Editing a nanobody against LpqN

The target is the lipoprotein LpqN from Mycobacteriaceae.

Target sequence: MTTTPRTRNLAAVTLLVTALAATACDHQVGVPSASSSAPAVLAPPTPPTTTSKASSTPAKAPQQPLDYTRLLLEGRDISSATDTYTAQPATPNPGTKTGAEVLLVNSDQTKAVNILLAALPDPAAAPSALQEAQANLATAVTGGQPQPFPVGSGGTVVSGTSPDGTKSVTVLLFTEGAALARIEFDGVPGQPAVRDFVTNVGQKQDIALRVGLGTTNGPA

Starting nanobody, numbered sequentially along the chain: QVQLQESGGGLVQAGGSLRLSCAASGSTISIFIVGWYRQAPGKQRELLASITPGDDTYYADSVKDRFTISRDNAKNTVYLQINSLKPEDTAVYYCNSLRIGPSREPSNYWGQGTQVTVSS

Predicted structure:
Amino acid sequence: MTTTPRTRNLAAVTLLVTALAATACDHQVGVPSASSSAPAVLAPPTPPTTTSKASSTPAKAPQQPLDYTRLLLEGRDISSATDTYTAQPATPNPGTKTGAEVLLVNSDQTKAVNILLAALPDPAAAPSALQEAQANLATAVTGGQPQPFPVGSGGTVVSGTSPDGTKSVTVLLFTEGAALARIEFDGVPGQPAVRDFVTNVGQKQDIALRVGLGTTNGPA
Amino acid sequence: QVQLQESGGGLVQAGGSLRLSCAASGSTISIFIVGWYRQAPGKQRELLASITPGDDTYYADSVKDRFTISRDNAKNTVYLQINSLKPEDTAVYYCNSLRIGPSREPSNYWGQGTQVTVSS
Repeated sequence: MTTTPRTRNLAAVTLLVTALAATACDHQVGVPSASSSAPAVLAPPTPPTTTSKASSTPAKAPQQPLDYTRLLLEGRDISSATDTYTAQPATPNPGTKTGAEVLLVNSDQTKAVNILLAALPDPAAAPSALQEAQANLATAVTGGQPQPFPVGSGGTVVSGTSPDGTKSVTVLLFTEGAALARIEFDGVPGQPAVRDFVTNVGQKQDIALRVGLGTTNGPA
Repeated sequence: QVQLQESGGGLVQAGGSLRLSCAASGSTISIFIVGWYRQAPGKQRELLASITPGDDTYYADSVKDRFTISRDNAKNTVYLQINSLKPEDTAVYYCNSLRIGPSREPSNYWGQGTQVTVSS
């Protein structure tokens, strides 16, 4: 019954989640509100001046808050012929903030990829969220300096070692619309994740966010 | 859980060699990443070499041409052969066994260390 505390690689991650906000919606326009909507037409016997509820509803495809667990990559998205990854059960809304987290582990448990997705209050919060995430990286990775990286908006990568020296660690940060992504690559000490793998995983996650959130990613 | 016992340290003259052993019990050593580290007084622990379950090896640049890591699965033991020893190799040598996953807290175990002292 002696559980000794181990290195906690993900402690820094919890800070990112505090920036979450429930931003469901807004703007979909394209509603032919047509007022029509008042399809309401359906019923003006007496009171429904408030029938406006009908006009705000029907054709709005993206009205519900997204389930961020559906935006996470799966093992097959990052596996290769020589290295198979399996996703562990995803954690929805980590720390009770909107988002999702998953750990993907290769078959011999020598590498892992941890993906944290966090909702932002709006896209304008992205620079502050990235800065905060970068300021917290020292709890996960030491010995490296942040560098720009071509993934999403504001892509930033740091490669080094875990604070206890037992793992190679690379952390990739980026935003896509009103989402922040933090992807941590853990591996054999002395053997950092190769750049092409980090790029591939990051770009796939960015695409999943862009498609699943419905955002248009302009020039970074 | 695994327990690790290092042995094979001692006093040796500069230019000499030692073979350090990291014997495992409680689990099969071949499923872990096994690393050899050293720590001199007042210094941070540094990675010297590691071996994976798939037999991939790593060596720090400072020891690359002098140290060799290997595993004997029948004896459940990982070795570090340390050659051409120098006084600056004097330290306590530790082995570490690690698995990354499946939980977010990795399985990480250390031995108690074995002293290597290199006299000039």

All structures and changes in binding described here are computational predictions, not measurements.

Problem: How does R104K, in the binder's CDR3, compare with the starting design?

Solution: It ranks better and becomes the incumbent. The arginine lies against target L10 and forms a salt bridge with target E101. The lysine keeps the positive charge but makes no lasting contact in this model, so the contacts do not explain the gain.

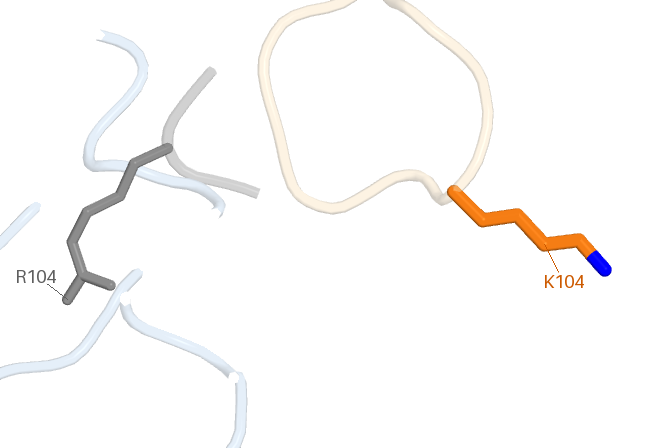
R104K with the old binder overlaid on the new pose, the old side chain gray and the new one orange; target residues, blue in these close-ups, are too distant to appear. Here and below, any dashes link polar atoms that lie close in one sampled model; only those that persist from model to model count as bonds in the text.

Problem: What happens when the incumbent takes P102E, also in CDR3?

Solution: Predicted affinity falls, and the edit is dropped. The proline grazes target Q88, L103, V105 and Q109. With glutamate the binder docks differently, and the new side chain only brushes target N136 and T139. Proline restricts the backbone, so it may help hold CDR3 in a suitable shape.

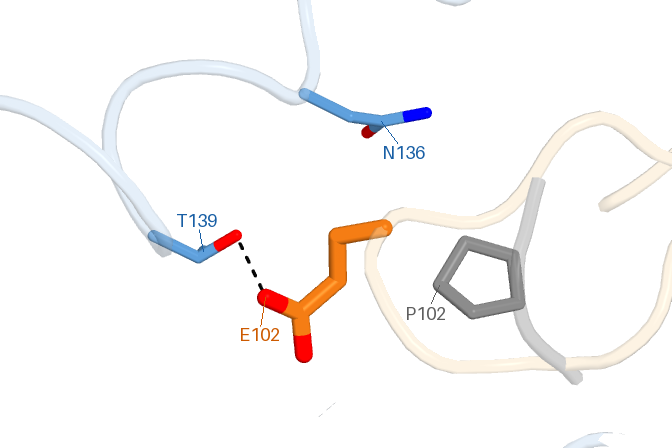
P102E with the old binder overlaid on the new pose, beside target N136 and T139.

Problem: How does T52W in CDR2 fare?

Solution: This design is a far poorer predicted binder and is set aside. The threonine rests against target V188, whereas the tryptophan variant cannot be placed reliably on the target. The large indole ring probably does not fit where a small side chain meets this loop.

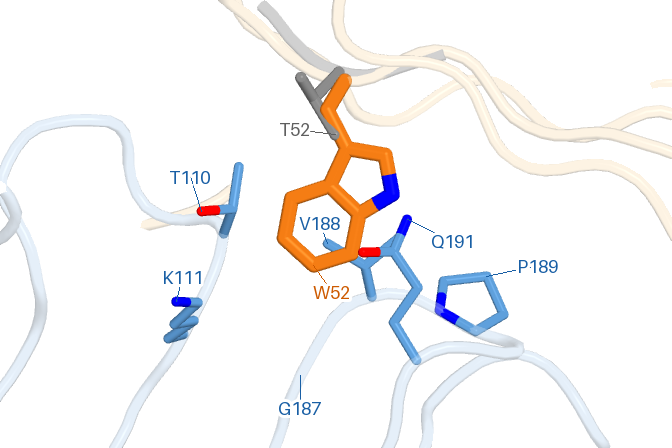
T52W overlaid on the earlier pose, with target T110, K111, G187, V188, P189 and Q191.

Problem: What does G101F do in CDR3?

Solution: It ranks far worse, so glycine stays. The glycine lightly touches target L103, V105 and Q109, and phenylalanine manages only glancing contact with V105 and Q109. The ring gains no real packing, and the loop may need a backbone conformation that glycine adopts more easily.

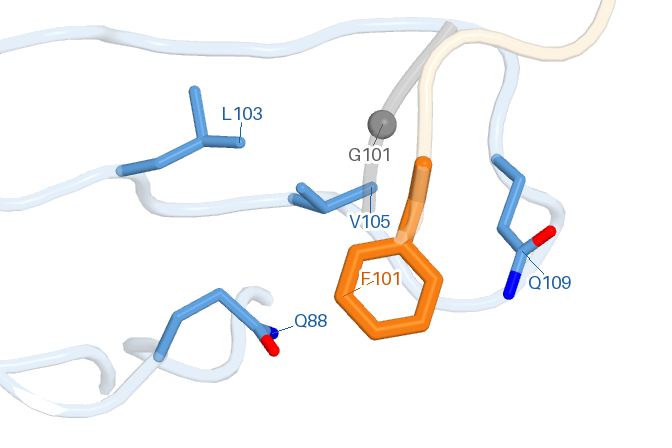
G101F near target Q88, L103, V105 and Q109.

Problem: What is the effect of I100V, one position earlier in CDR3?

Solution: Predicted affinity decreases sharply, and the incumbent stands. The isoleucine makes a backbone-to-backbone hydrogen bond with target Q109 and nestles among target T110, K111, A112, K167, D186 and G187. With valine, just one carbon smaller, no dependable pose emerges. This suggests an anchoring site that needs to be well filled.

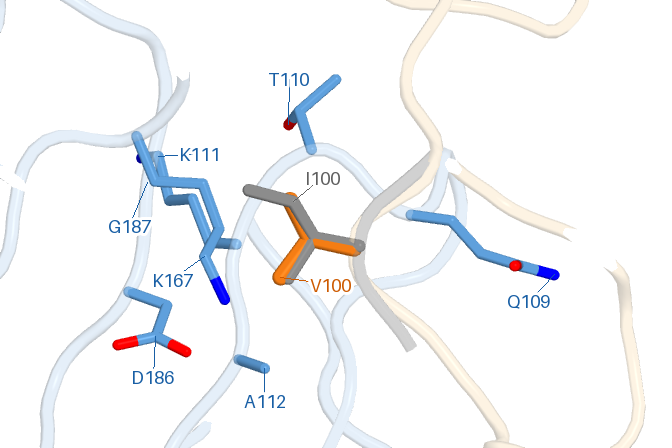
I100V among target Q109, T110, K111, A112, K167, D186 and G187.

Problem: How does G54K in CDR2 compare?

Solution: This edit is expected to enhance affinity, and the incumbent now carries G54K/R104K. The glycine hardly reaches target D108. The pose shifts, and the lysine lies along D108 and forms a salt bridge with it. Pairing a positive charge with this acidic loop residue plausibly accounts for the gain.

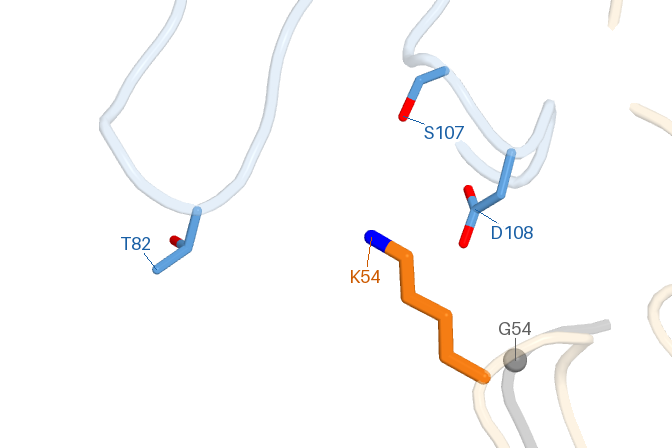
G54K beside target T82, S107 and D108.

Problem: What follows from K54R at the same position?

Solution: The design ranks worse, so lysine remains. Arginine keeps the packing and salt bridge with target D108, and adds a salt bridge to target D83 and a hydrogen bond to the backbone of target T82. The pose also shifts, perhaps at a cost elsewhere, but the contacts alone do not account for the decline. Extra polar bonds do not guarantee a better prediction.

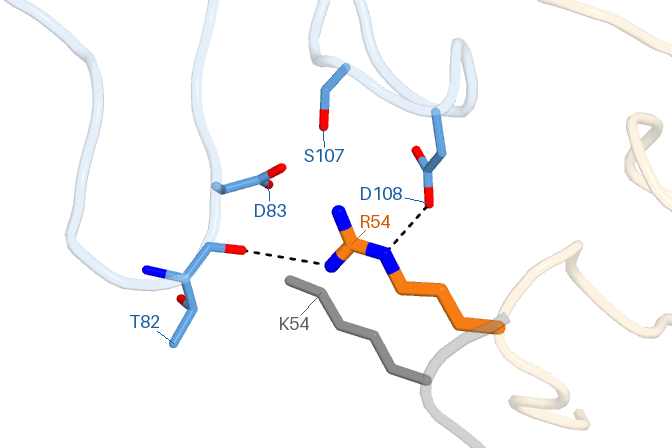
K54R with target T82, D83, S107 and D108.

Problem: How does P53Y, next door in CDR2, fare?

Solution: Predicted affinity falls steeply, and the edit is discarded. The proline sits against target T110, while the tyrosine variant has no trustworthy placement. Tyrosine is both bulkier and less restrictive of the backbone, and either difference could disturb the fit of CDR2.

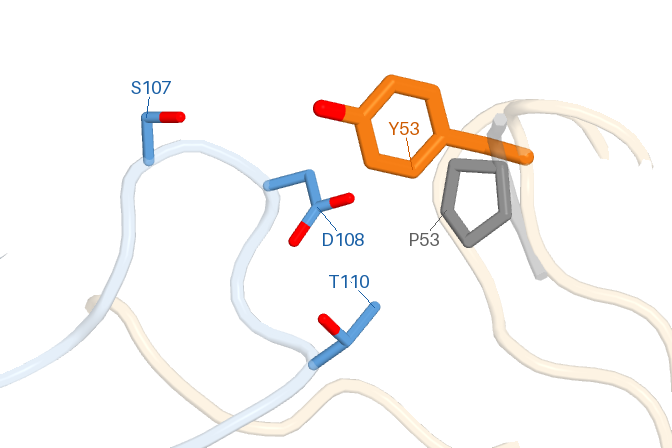
P53Y overlaid on the earlier pose, near target S107, D108 and T110.

Problem: What does K104M do in CDR3?

Solution: It ranks about the same, and the incumbent is kept. In the incumbent's current pose, the lysine does reach the target, touching L10 and forming a salt bridge with E101. Methionine trades these for contact with target strand residues L103 and N114. A positive charge therefore seems optional here, with packing perhaps making up for its loss.

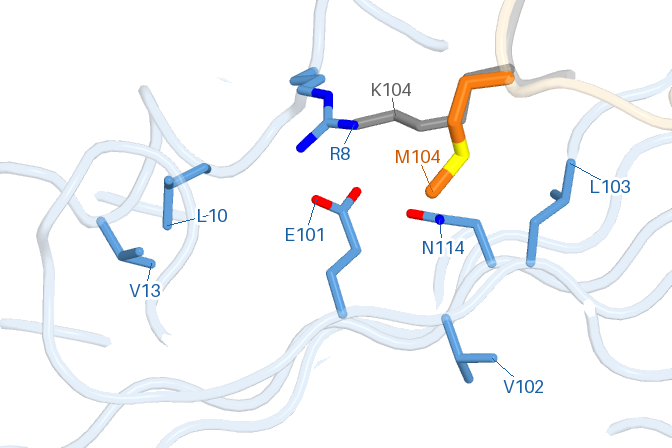
K104M with target R8, L10, V13, E101, V102, L103 and N114.

Problem: What comes of the charge reversal E105K in CDR3?

Solution: Predicted affinity is essentially unchanged, and the edit is not carried forward. Neither glutamate nor lysine makes persistent contact with the target, which probably explains why the sign of the charge matters so little.

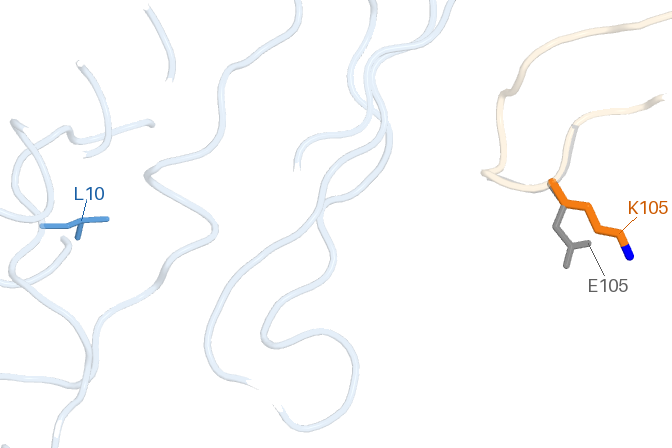
E105K near target L10.

Problem: How does P53K in CDR2 compare with the incumbent?

Solution: It is a much poorer predicted binder, so proline stays. The pose shifts, and the lysine leans on target D108 in place of the proline's contact with target T110. Binder K54 already supplies a partner for D108 in the incumbent. Taken with the tyrosine result, this suggests that the compact, rigid proline matters in its own right.

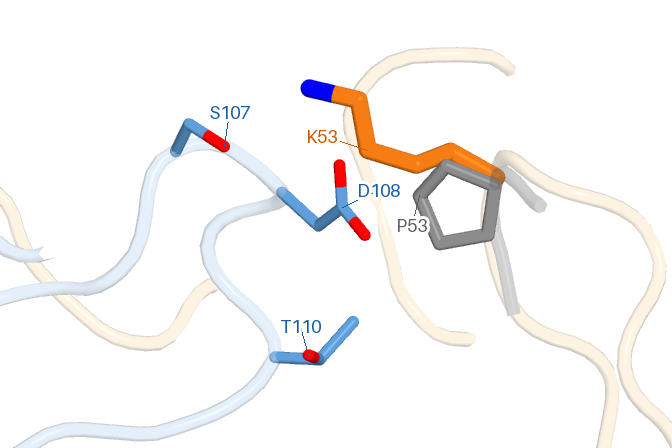
P53K beside target S107, D108 and T110.

Problem: What is the effect of K54L in CDR2?

Solution: The edit is expected to reduce affinity and is not kept. Leucine cannot form lysine's salt bridge and only skims target D108. Glycine, leucine and arginine all rank below lysine, so this site appears to favor a positive charge with lysine's particular shape and reach.

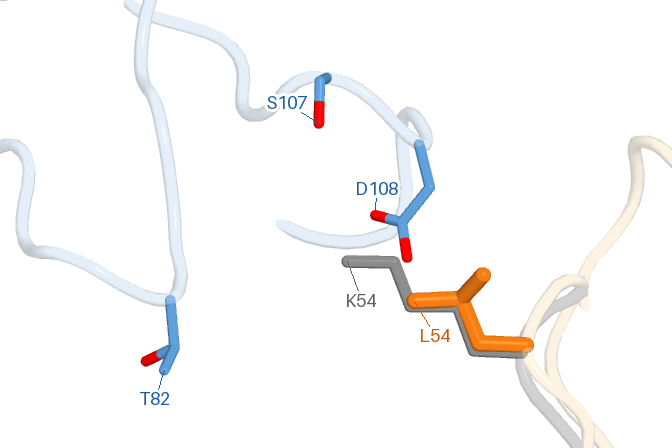
K54L near target T82, S107 and D108.

Problem: How does N96R, at the base of CDR3, fare?

Solution: It ranks far worse, leaving the incumbent in place. Asparagine only grazes target T166, while arginine presses against it, and the pose shifts. Binder P53 gains contact with target D108, binder K54 hydrogen-bonds to the backbone of target T82, and binder L98 moves from target T166 to P189. Meanwhile, binder I33 loses target P189, and framework Y37 loses its hydrogen bond to the backbone of target G165. The long side chain seems to push the binder out of a more favorable arrangement.

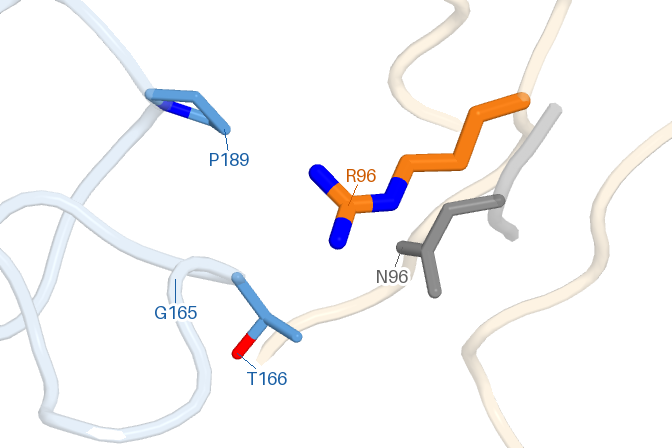
N96R with target G165, T166 and P189.

Problem: What happens with N108Y, toward the end of the binder's CDR3?

Solution: Predicted affinity decreases greatly, so asparagine is retained. Both side chains hydrogen-bond to target D164. Tyrosine also contacts target T7, R8, D164 and T166 and bonds to the backbone of R8, but binder L98 loses its hold on target T166 and K167. That lost packing may outweigh what the ring adds.

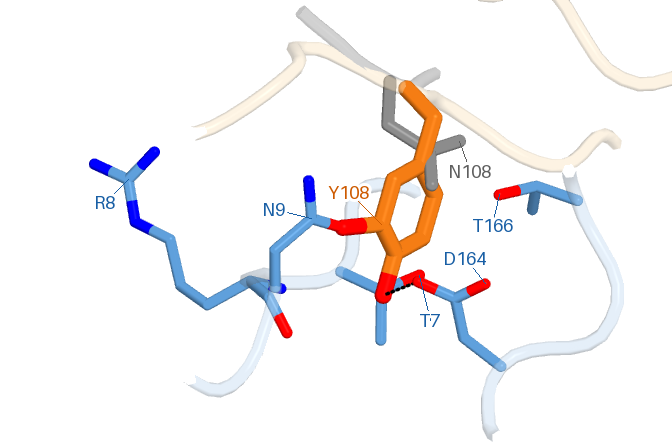
N108Y among target T7, R8, N9, D164 and T166.

Problem: How does I100F in CDR3 compare?

Solution: Predicted affinity rises, and this design becomes the incumbent. Phenylalanine preserves the backbone-to-backbone hydrogen bond with target Q109 and the contacts with target T110, A112, K167, D186 and G187. It adds another hydrogen bond from its backbone to Q109 and lies against Q109 and K111 as well. Nearby, target T166 gains contact with binder N108 and loses it with binder L98. The order of valine, isoleucine and phenylalanine suggests that this site rewards a larger hydrophobic side chain.

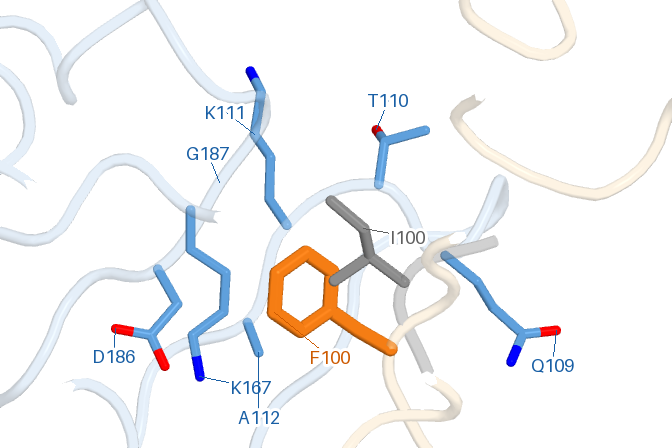
I100F among target Q109, T110, K111, A112, K167, D186 and G187.

The best design overall carries G54K/I100F/R104K. It ranks far better than the starting nanobody, and its interface is predicted with confidence.

Final sequence: QVQLQESGGGLVQAGGSLRLSCAASGSTISIFIVGWYRQAPGKQRELLASITPKDDTYYADSVKDRFTISRDNAKNTVYLQINSLKPEDTAVYYCNSLRFGPSKEPSNYWGQGTQVTVSS

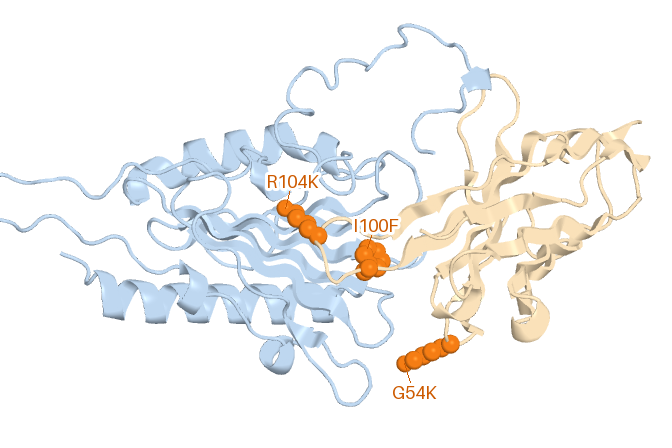
The final complex, with the target pale blue, the binder pale orange and the side chains that differ from the start as orange spheres.

Against LpqN, the predictions favor a large hydrophobic anchor at binder position 100, with phenylalanine the best of those tried. It sits among target T110, K111, A112, K167, D186 and G187, while its backbone and neighboring binder R99 hydrogen-bond to target Q109. In CDR2 they favor a small residue at 52 against target V188, proline at 53 against target T110, and lysine at 54 paired with target D108.

The rest of the modelled interface grips two target loops. Binder Y37, N96, L98, N108 and W110 meet the stretch from G165 to K167, and binder I33, L47 and Y58 meet the stretch from V188 to G190. Of these binder positions only 96 and 108 were varied, and both favor the modest asparagine. Binder position 104 does about equally well with lysine or methionine, and 105 accepts either charge.

The predictions argue against shrinking the anchor, replacing binder P53, G101 or P102, and putting bulky residues at 52, 96 or 108. They also warn against adding contacts for their own sake, since new ones can come at the expense of those that hold the binder in place.